Student: A phenylalanine in a target loop stands out at this largely helical site. The target is Heme-binding protein 2-like, from Decapoda, and its partner is a 63-residue minibinder.

Target: MRTFAALALLAQVCQLALAIESAPYDLVNSAETYEERVYPAQKWVTTSHLSISHHEATNDVMFRKLFNYIDGQNDAAMKIDMTAPVTTLVIPGEGPNCENNFTMSFYVPAAHQDNPPTPTNPDVYIEERPELHDWIVNAAQLHDDLVAAGEEGVDFQTYYTVGYDSPFVIIGRNNEVWFMKNDMN

Starting binder: SKHIPPTAVFFLKYAYKKLGIENLSKEERELIKEVWRSHKDSGSEQVRDIAQELLKRLLEEEQ

Backbone model:
């Protein structure tokens, strides 16, 4: 209890004082329990991992690869500021033995969007992510709210899990899920 | 205490560099020690090394 509360407080203070840049978006619609956003085409630094476990893929493997990129594992040996959110794309069943493809990304800060340094780790790449029109739900009431609102053309099979909280992930639960609108409408 | 994810080690490295440790409360300093206790024996050499460096830096500032 004591260490848990102190850990949460440190995470909150550090996040606010760090003034972490957020990926830009346009708010299209705001409902009581969800939002509709458009994320413009932007560059993200990205890595993938096949696993049956979202936690293992994100916390034990992918986050450190992306952190190493911003901490100097790039062709300029440049330290790049951390951004929010961290996105993880979930593509179910892509691996052998029903493993999922998890693809984690950091937003490349605006200062580096025109010419981000090239990652030196071959598992890490600069993703030119296209414009993304999506629905954002806080994780507790994901599917039912969109169905109740009558939203159509929603891809519920492949989705992003999105974290704004520090890696401590203990307080606030500022986590989101992004469901994409199908382009073929 | 609950499981502290290894990503906490990387986040603290980043935060230490940006903020400096000298302005942390006693409770916040104990938190860094708890993160070190949780990860000092991690299977990842990188996680172990960062956790140890964070503790070293904290102790130097406390002198």
């Amino acid at each position: 209890m004591r260490t848990f509360a102190a850990l949460a407080l440190l995470a909150q203070v550090c996040q606010l004082a760090l003034a972490i840049e957020s990926a830009p978006y346009d708010l299209v619609n705001s409902a009581e329990t969800y939002e509709e956003r458009v994320y413009p085409a932007q560059k993200w630094v990205t890595t993938s991992h096949l696993s049956i476990s979202h936690h293992e893929a994100t916390n034990d493997v992918m986050f450190r690869k992306l952190f190493n990129y911003i901490d100097g594992q790039n062709d300029a040996a440049m330290k790049i500021d951390m951004t929010a959110p961290v996105t993880t794309l979930v593509i179910p069943g892509e691996g052998p033995n029903c493993e999922n493809n998890f693809t984690m990304s950091f937003y490349v800060p605006a200062a580096h969007q025109d010419n981000p340094p090239t990652p030196t780790n071959p598992d890490v790449y600069i993703e030119e992510r296209p414009e993304l029109h999506d629905w954002i739900v806080n994780a507790a009431q994901l599917h039912d709210d969109l169905v109740a609102a009558g939203e159509e053309g929603v891809d519920f099979q492949t989705y992003y899990t999105v974290g704004y909280d520090s890696p401590f992930v203990i307080i606030g639960r500022n986590n989101e899920v992004w469901f994409m609108k199908n382009d073929m409408n | 205490s609950k499981h502290i994810p290894p990503t906490a080690v990387f986040f603290l490295k980043y935060a230490y560099k940006k903020l400096g440790i000298e302005n942390l409360s006693k409770e916040e300093r104990e938190l860094i020690k708890e993160v070190w206790r949780s990860h000092k024996d991690s299977g990842s050499e990188q996680v172990r090394d960062i956790a140890q460096e964070l503790l070293k830096r904290l102790l130097e500032e406390e002198q």

Tutor: That residue is the target's Phe168. All structures and binding outcomes here are predicted, and none is measured. Each variant is compared with the parent sequence, the best binder so far.

Student: What does Lys2→Leu do, in the binder's opening loop?

Tutor: The predicted effect is strongly negative. Lys2 rests against target Phe4, and with leucine the binder cannot be placed reliably. That contact alone doesn't explain so large a loss.

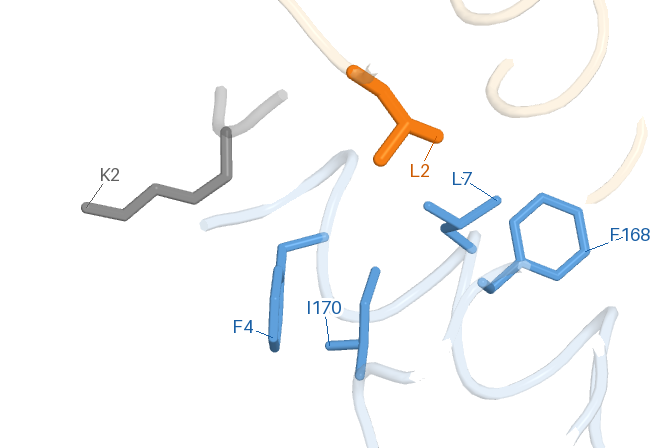
Lys2→Leu overlaid on the parent pose near target Phe4 and Leu7, with the old side chain gray, the new one orange and target residues blue. Dashes in these pictures mark polar contacts in a single prediction; the text follows the consensus of the predictions, so the two can differ.

Student: And Gln46→Trp, in helix 3?

Tutor: It is expected to be a weaker binder. Gln46 hydrogen-bonds to target Asn68, a link the bulky indole probably cannot reproduce, though the variant's pose is uncertain.

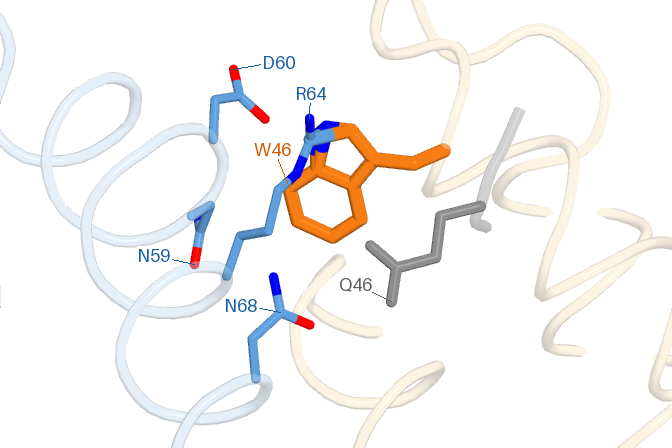
Gln46→Trp with target Arg64 and Asn68.

Student: What about Leu31→Glu, in helix 2?

Tutor: The predicted effect is negative, with no dependable pose. Leu31 lies against target Ala6, Leu7 and Leu10, a nonpolar patch that presumably offers a carboxylate nothing in exchange for lost water.

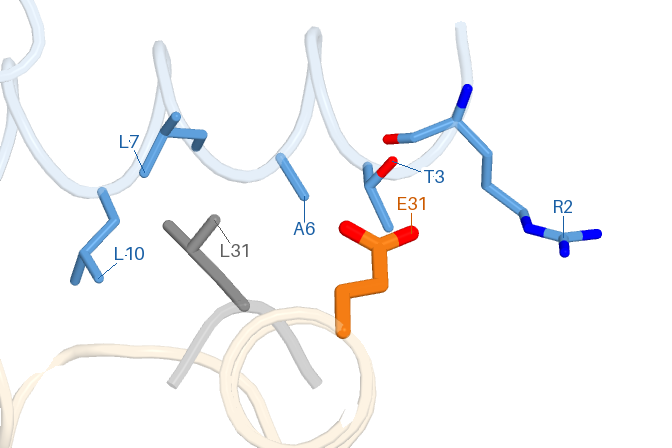
Leu31→Glu overlaid on the parent pose, with target Ala6, Leu7 and Leu10.

Student: How does Ala15→Ser fare, in helix 1?

Tutor: A much weaker binder is expected, and its placement is unresolved. Ala15 touches target Cys14, and a hydroxyl may be costly to bury there.

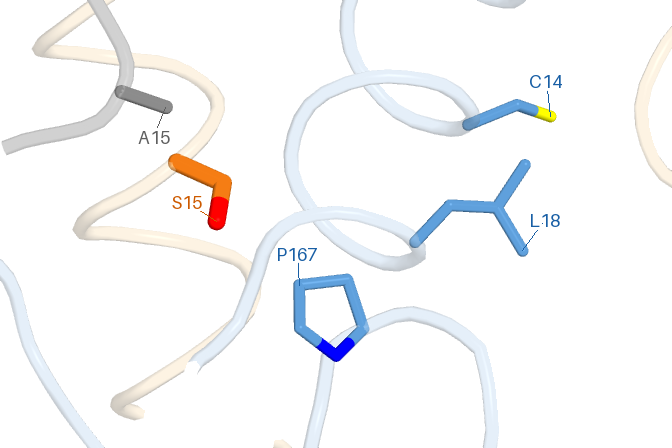
Ala15→Ser with target Cys14 and Leu18.

Student: And its neighbour, Tyr14→Phe?

Tutor: The predicted effect is strongly negative. Tyr14 nestles among target Leu18, Phe67, Asp81 and Met82, hydrogen-bonding to the Met82 backbone. Removing just its hydroxyl leaves no reliable pose, suggesting that this bond anchors the ring.

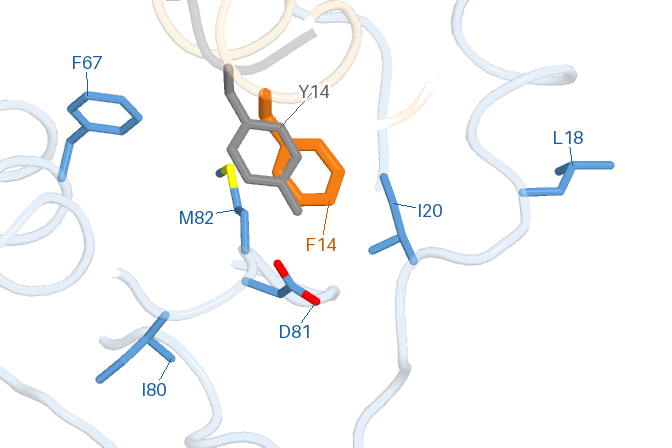
Tyr14→Phe with target Leu18, Phe67, Asp81 and Met82.

Student: What about His3→Tyr + Leu19→Ile, in the opening loop and helix 1?

Tutor: The predicted effect is neutral, so the parent sequence stays. His3 has no steady partner, whereas Tyr3 hydrogen-bonds to target His55. Leu19 meets target Cys14, Ala17 and Leu18, but Ile19 only grazes the last two. Gain and loss may cancel.

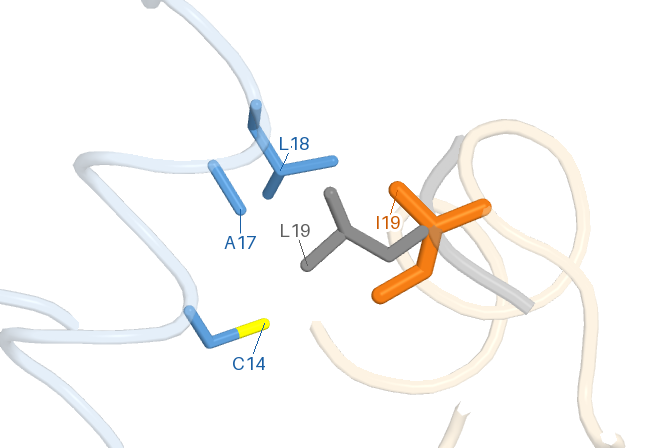
Leu19→Ile with target Cys14, Ala17 and Leu18.

Student: And Glu28→Ala, in helix 2?

Tutor: The predicted effect is positive, and this becomes the parent sequence. Glu28 presses against target Leu10, which alanine only brushes, and binder Gln46 gains contact with target Arg64. Taking a charge off a nonpolar surface plausibly helps.

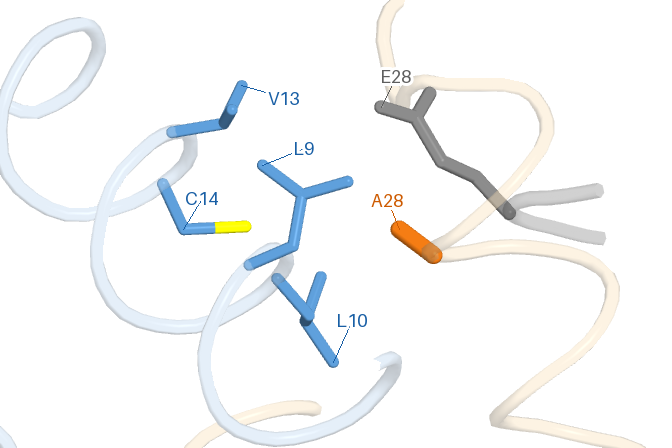
Glu28→Ala with target Leu10 and Val13.

Student: What comes of two loop mutations, Lys2→Tyr + Ser25→Tyr?

Tutor: This variant is expected to be a far weaker binder. In the parent sequence, Lys2 now has no steady contact and Ser25 skims target Leu10. The variant has no trustworthy pose, and these slight contacts don't say why.

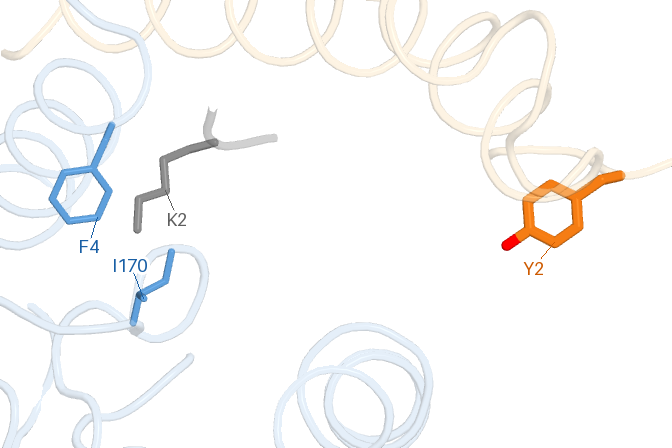
Lys2→Tyr overlaid on the parent pose, with target Phe4 and Ile170.

Student: How about Phe11→Arg, in helix 1?

Tutor: Predicted binding is about unchanged, and phenylalanine stays. Its ring contacts target Cys14, Leu18, Met82 and Pro167. Arginine meets target Phe63, Asp165 and Pro167 and hydrogen-bonds to the Asp165 backbone. The binder shifts, bringing its Ala15 and Ala28 onto target Phe168 and its Leu31 onto target Ile170, which may compensate.

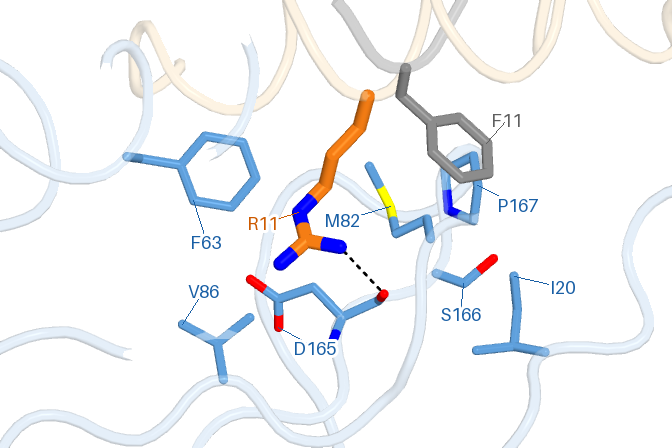
Phe11→Arg with target Phe63, Met82, Asp165 and Pro167.

Student: And Phe10→Arg, next door?

Tutor: Here the predicted effect is strongly negative, with no credible pose. Phe10 sits against target Phe63, Arg64 and Phe67. Arginine probably sacrifices aromatic packing while bringing one positive charge beside another.

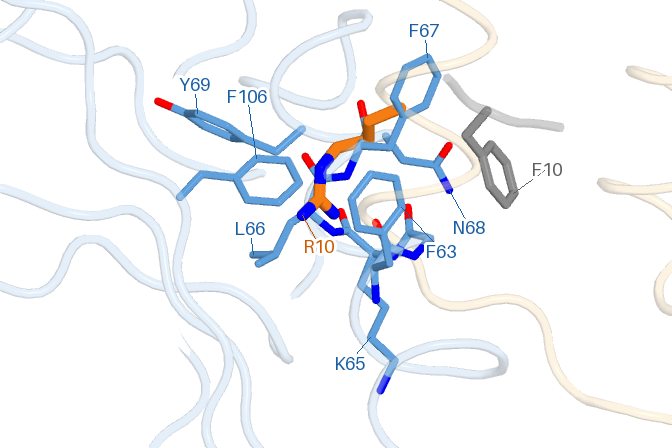
Phe10→Arg overlaid on the parent pose, with target Phe63, Arg64 and Phe67.

Student: What about Phe11→Glu + Lys18→Tyr, both in helix 1?

Tutor: A much weaker binder is expected, of uncertain placement. Glutamate puts a charge in Phe11's nonpolar surroundings, while replacing Lys18, which touches target Leu18, removes a salt bridge to target Asp81. Either or both could be responsible.

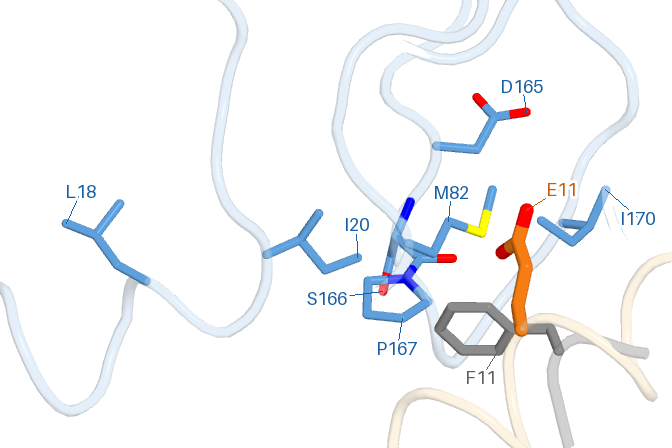
Phe11→Glu with target Leu18, Met82, Asp165 and Pro167.

Student: And Lys17→Glu, on the same helix?

Tutor: The predicted effect is strongly positive, and the mutation joins Ala28 in the parent sequence. Lys17 sits near target Lys79, so reversing its charge likely turns repulsion into attraction. The new salt bridge apparently outweighs the nearness of target Asp71. Binder Ile4 also gains contact with target Phe4, and binder Phe11 with target Ala11 and Gln15.

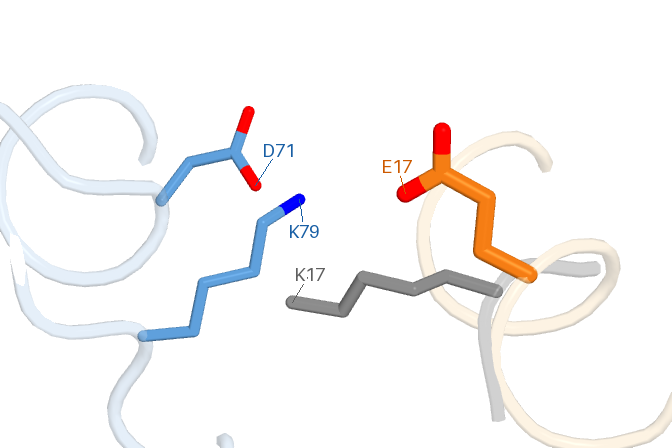
Lys17→Glu with target Asp71 and Lys79.

Student: What does Leu31→Glu do in this parent sequence?

Tutor: Again, a weaker binder is expected. Of target Ala6, Leu7 and Leu10, glutamate keeps only Leu7. Binder Ile4 and Val35 also lose target Phe4 and Leu7, respectively. This patch seems to prefer a hydrophobic partner.

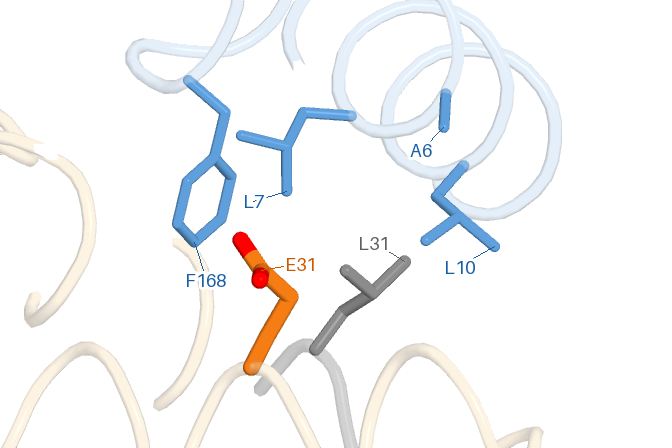
Leu31→Glu with target Ala6, Leu7 and Leu10.

Student: And Pro5→Met, in the opening loop?

Tutor: Its predicted effect is negative. Proline touches target Ile170, and methionine adds target Asn59, Val169 and Ile171. However, binder Lys2 and Ile4 lose target Phe4, and Ile4 also loses target Leu7. Proline's rigidity may hold the loop in place.

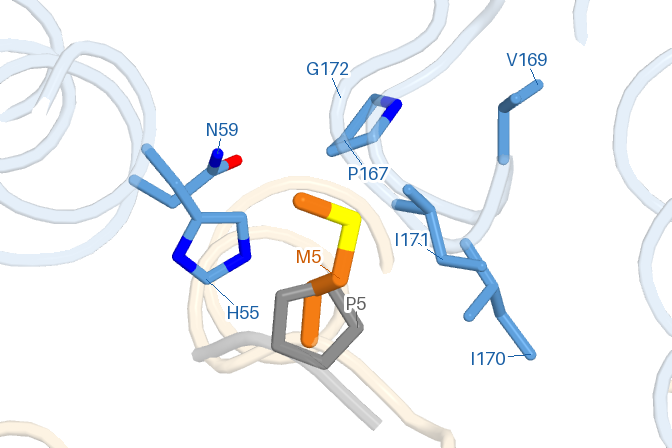
Pro5→Met with target Asn59, Val169, Ile170 and Ile171.

Student: How does Pro6→Ser + Leu12→Ala fare, in helix 1?

Tutor: It is expected to be a stronger binder, and both mutations are kept. Pro6 scarcely reaches target Asn59 and Asp60, whereas serine hydrogen-bonds to the target's Asn59 backbone and Arg64. Ala12 retains leucine's contact with target Phe168. Binder Lys2, Phe11 and Ala15 lose target Phe4, Ala11 and Cys14, respectively. The new bonds may outweigh those losses, but neither mutation is tested alone.

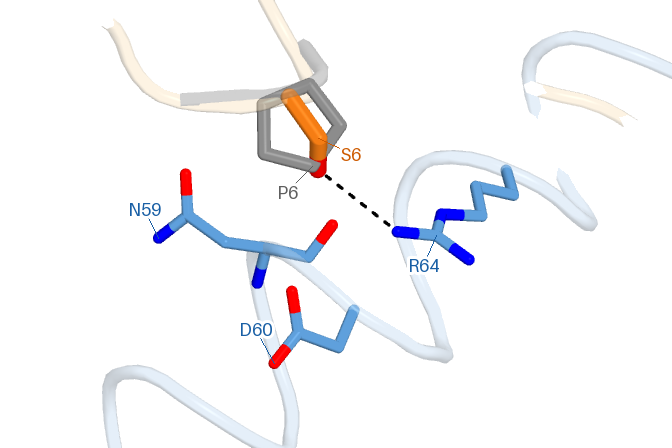
Pro6→Ser with target Asn59, Asp60 and Arg64.

Student: What about Phe10→Asn + Phe11→Met?

Tutor: The predicted effect is strongly negative, with no reliable pose. Phe10 covers target Phe63, Arg64 and Phe67, while Phe11 spans target Cys14, Leu18, Met82 and Ser166 through Phe168. Losing both rings probably hollows out the interface, though their shares cannot be separated.

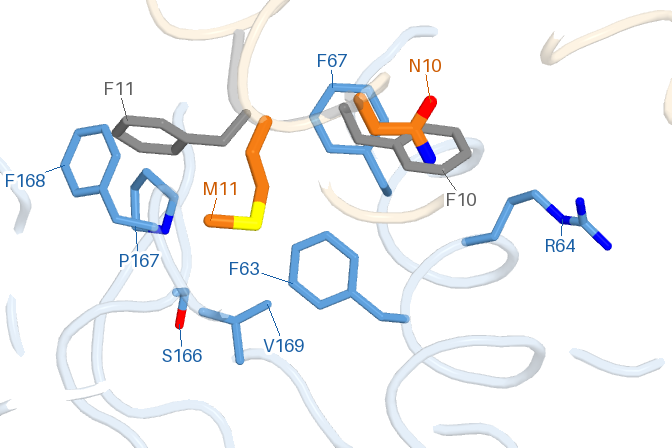
Phe10→Asn + Phe11→Met with target Phe63, Phe67, Pro167 and Phe168.

Student: Which design ranks highest overall?

Tutor: The one carrying Pro6→Ser + Leu12→Ala + Lys17→Glu + Glu28→Ala. It is expected to be a much stronger binder than the start, and its interface is modelled with confidence.

Final binder: SKHIPSTAVFFAKYAYEKLGIENLSKEARELIKEVWRSHKDSGSEQVRDIAQELLKRLLEEEQ

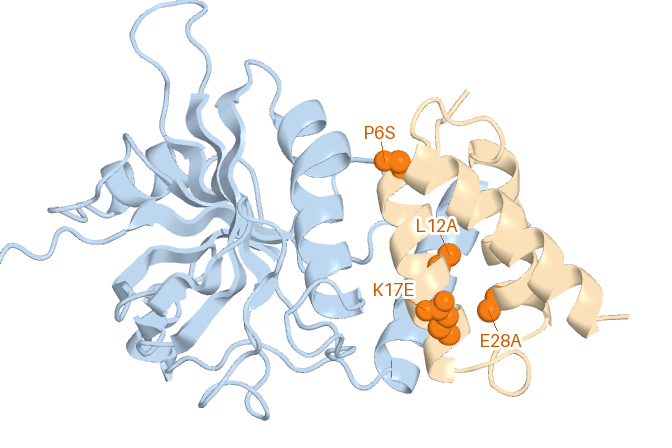
The final complex, with the target pale blue, the binder pale orange and side chains that differ from the start as orange spheres.

Student: So what does this target want from a binder?

Tutor: The predictions favor an aromatic core on helix 1: Phe10 against target Phe63 and Phe67, Phe11 between target Leu18 and the Phe168 loop, and Tyr14 bonded to the target's Met82 backbone. Position 11 also tolerates arginine, in a shifted pose.

Around that core, they favor complementary charges, with binder Lys13, Glu17 and Lys18 facing target Asp71, Lys79 and Asp81. Hydrogen bonds from binder Ser6, Thr7 and Gln46 line the edge, although serine's benefit is seen only alongside Ala12. Toward the target's hydrophobic first helix, they favor nonpolar side chains: small at binder positions 15 and 28, and leucine at 31.

They disfavor glutamate at 28 or 31, serine at 15, positive charge at 10 or 17, tryptophan at 46, and losing the Tyr14 hydroxyl. In the opening loop they favor keeping Lys2 and Pro5, even though methionine at 5 touches more of the target.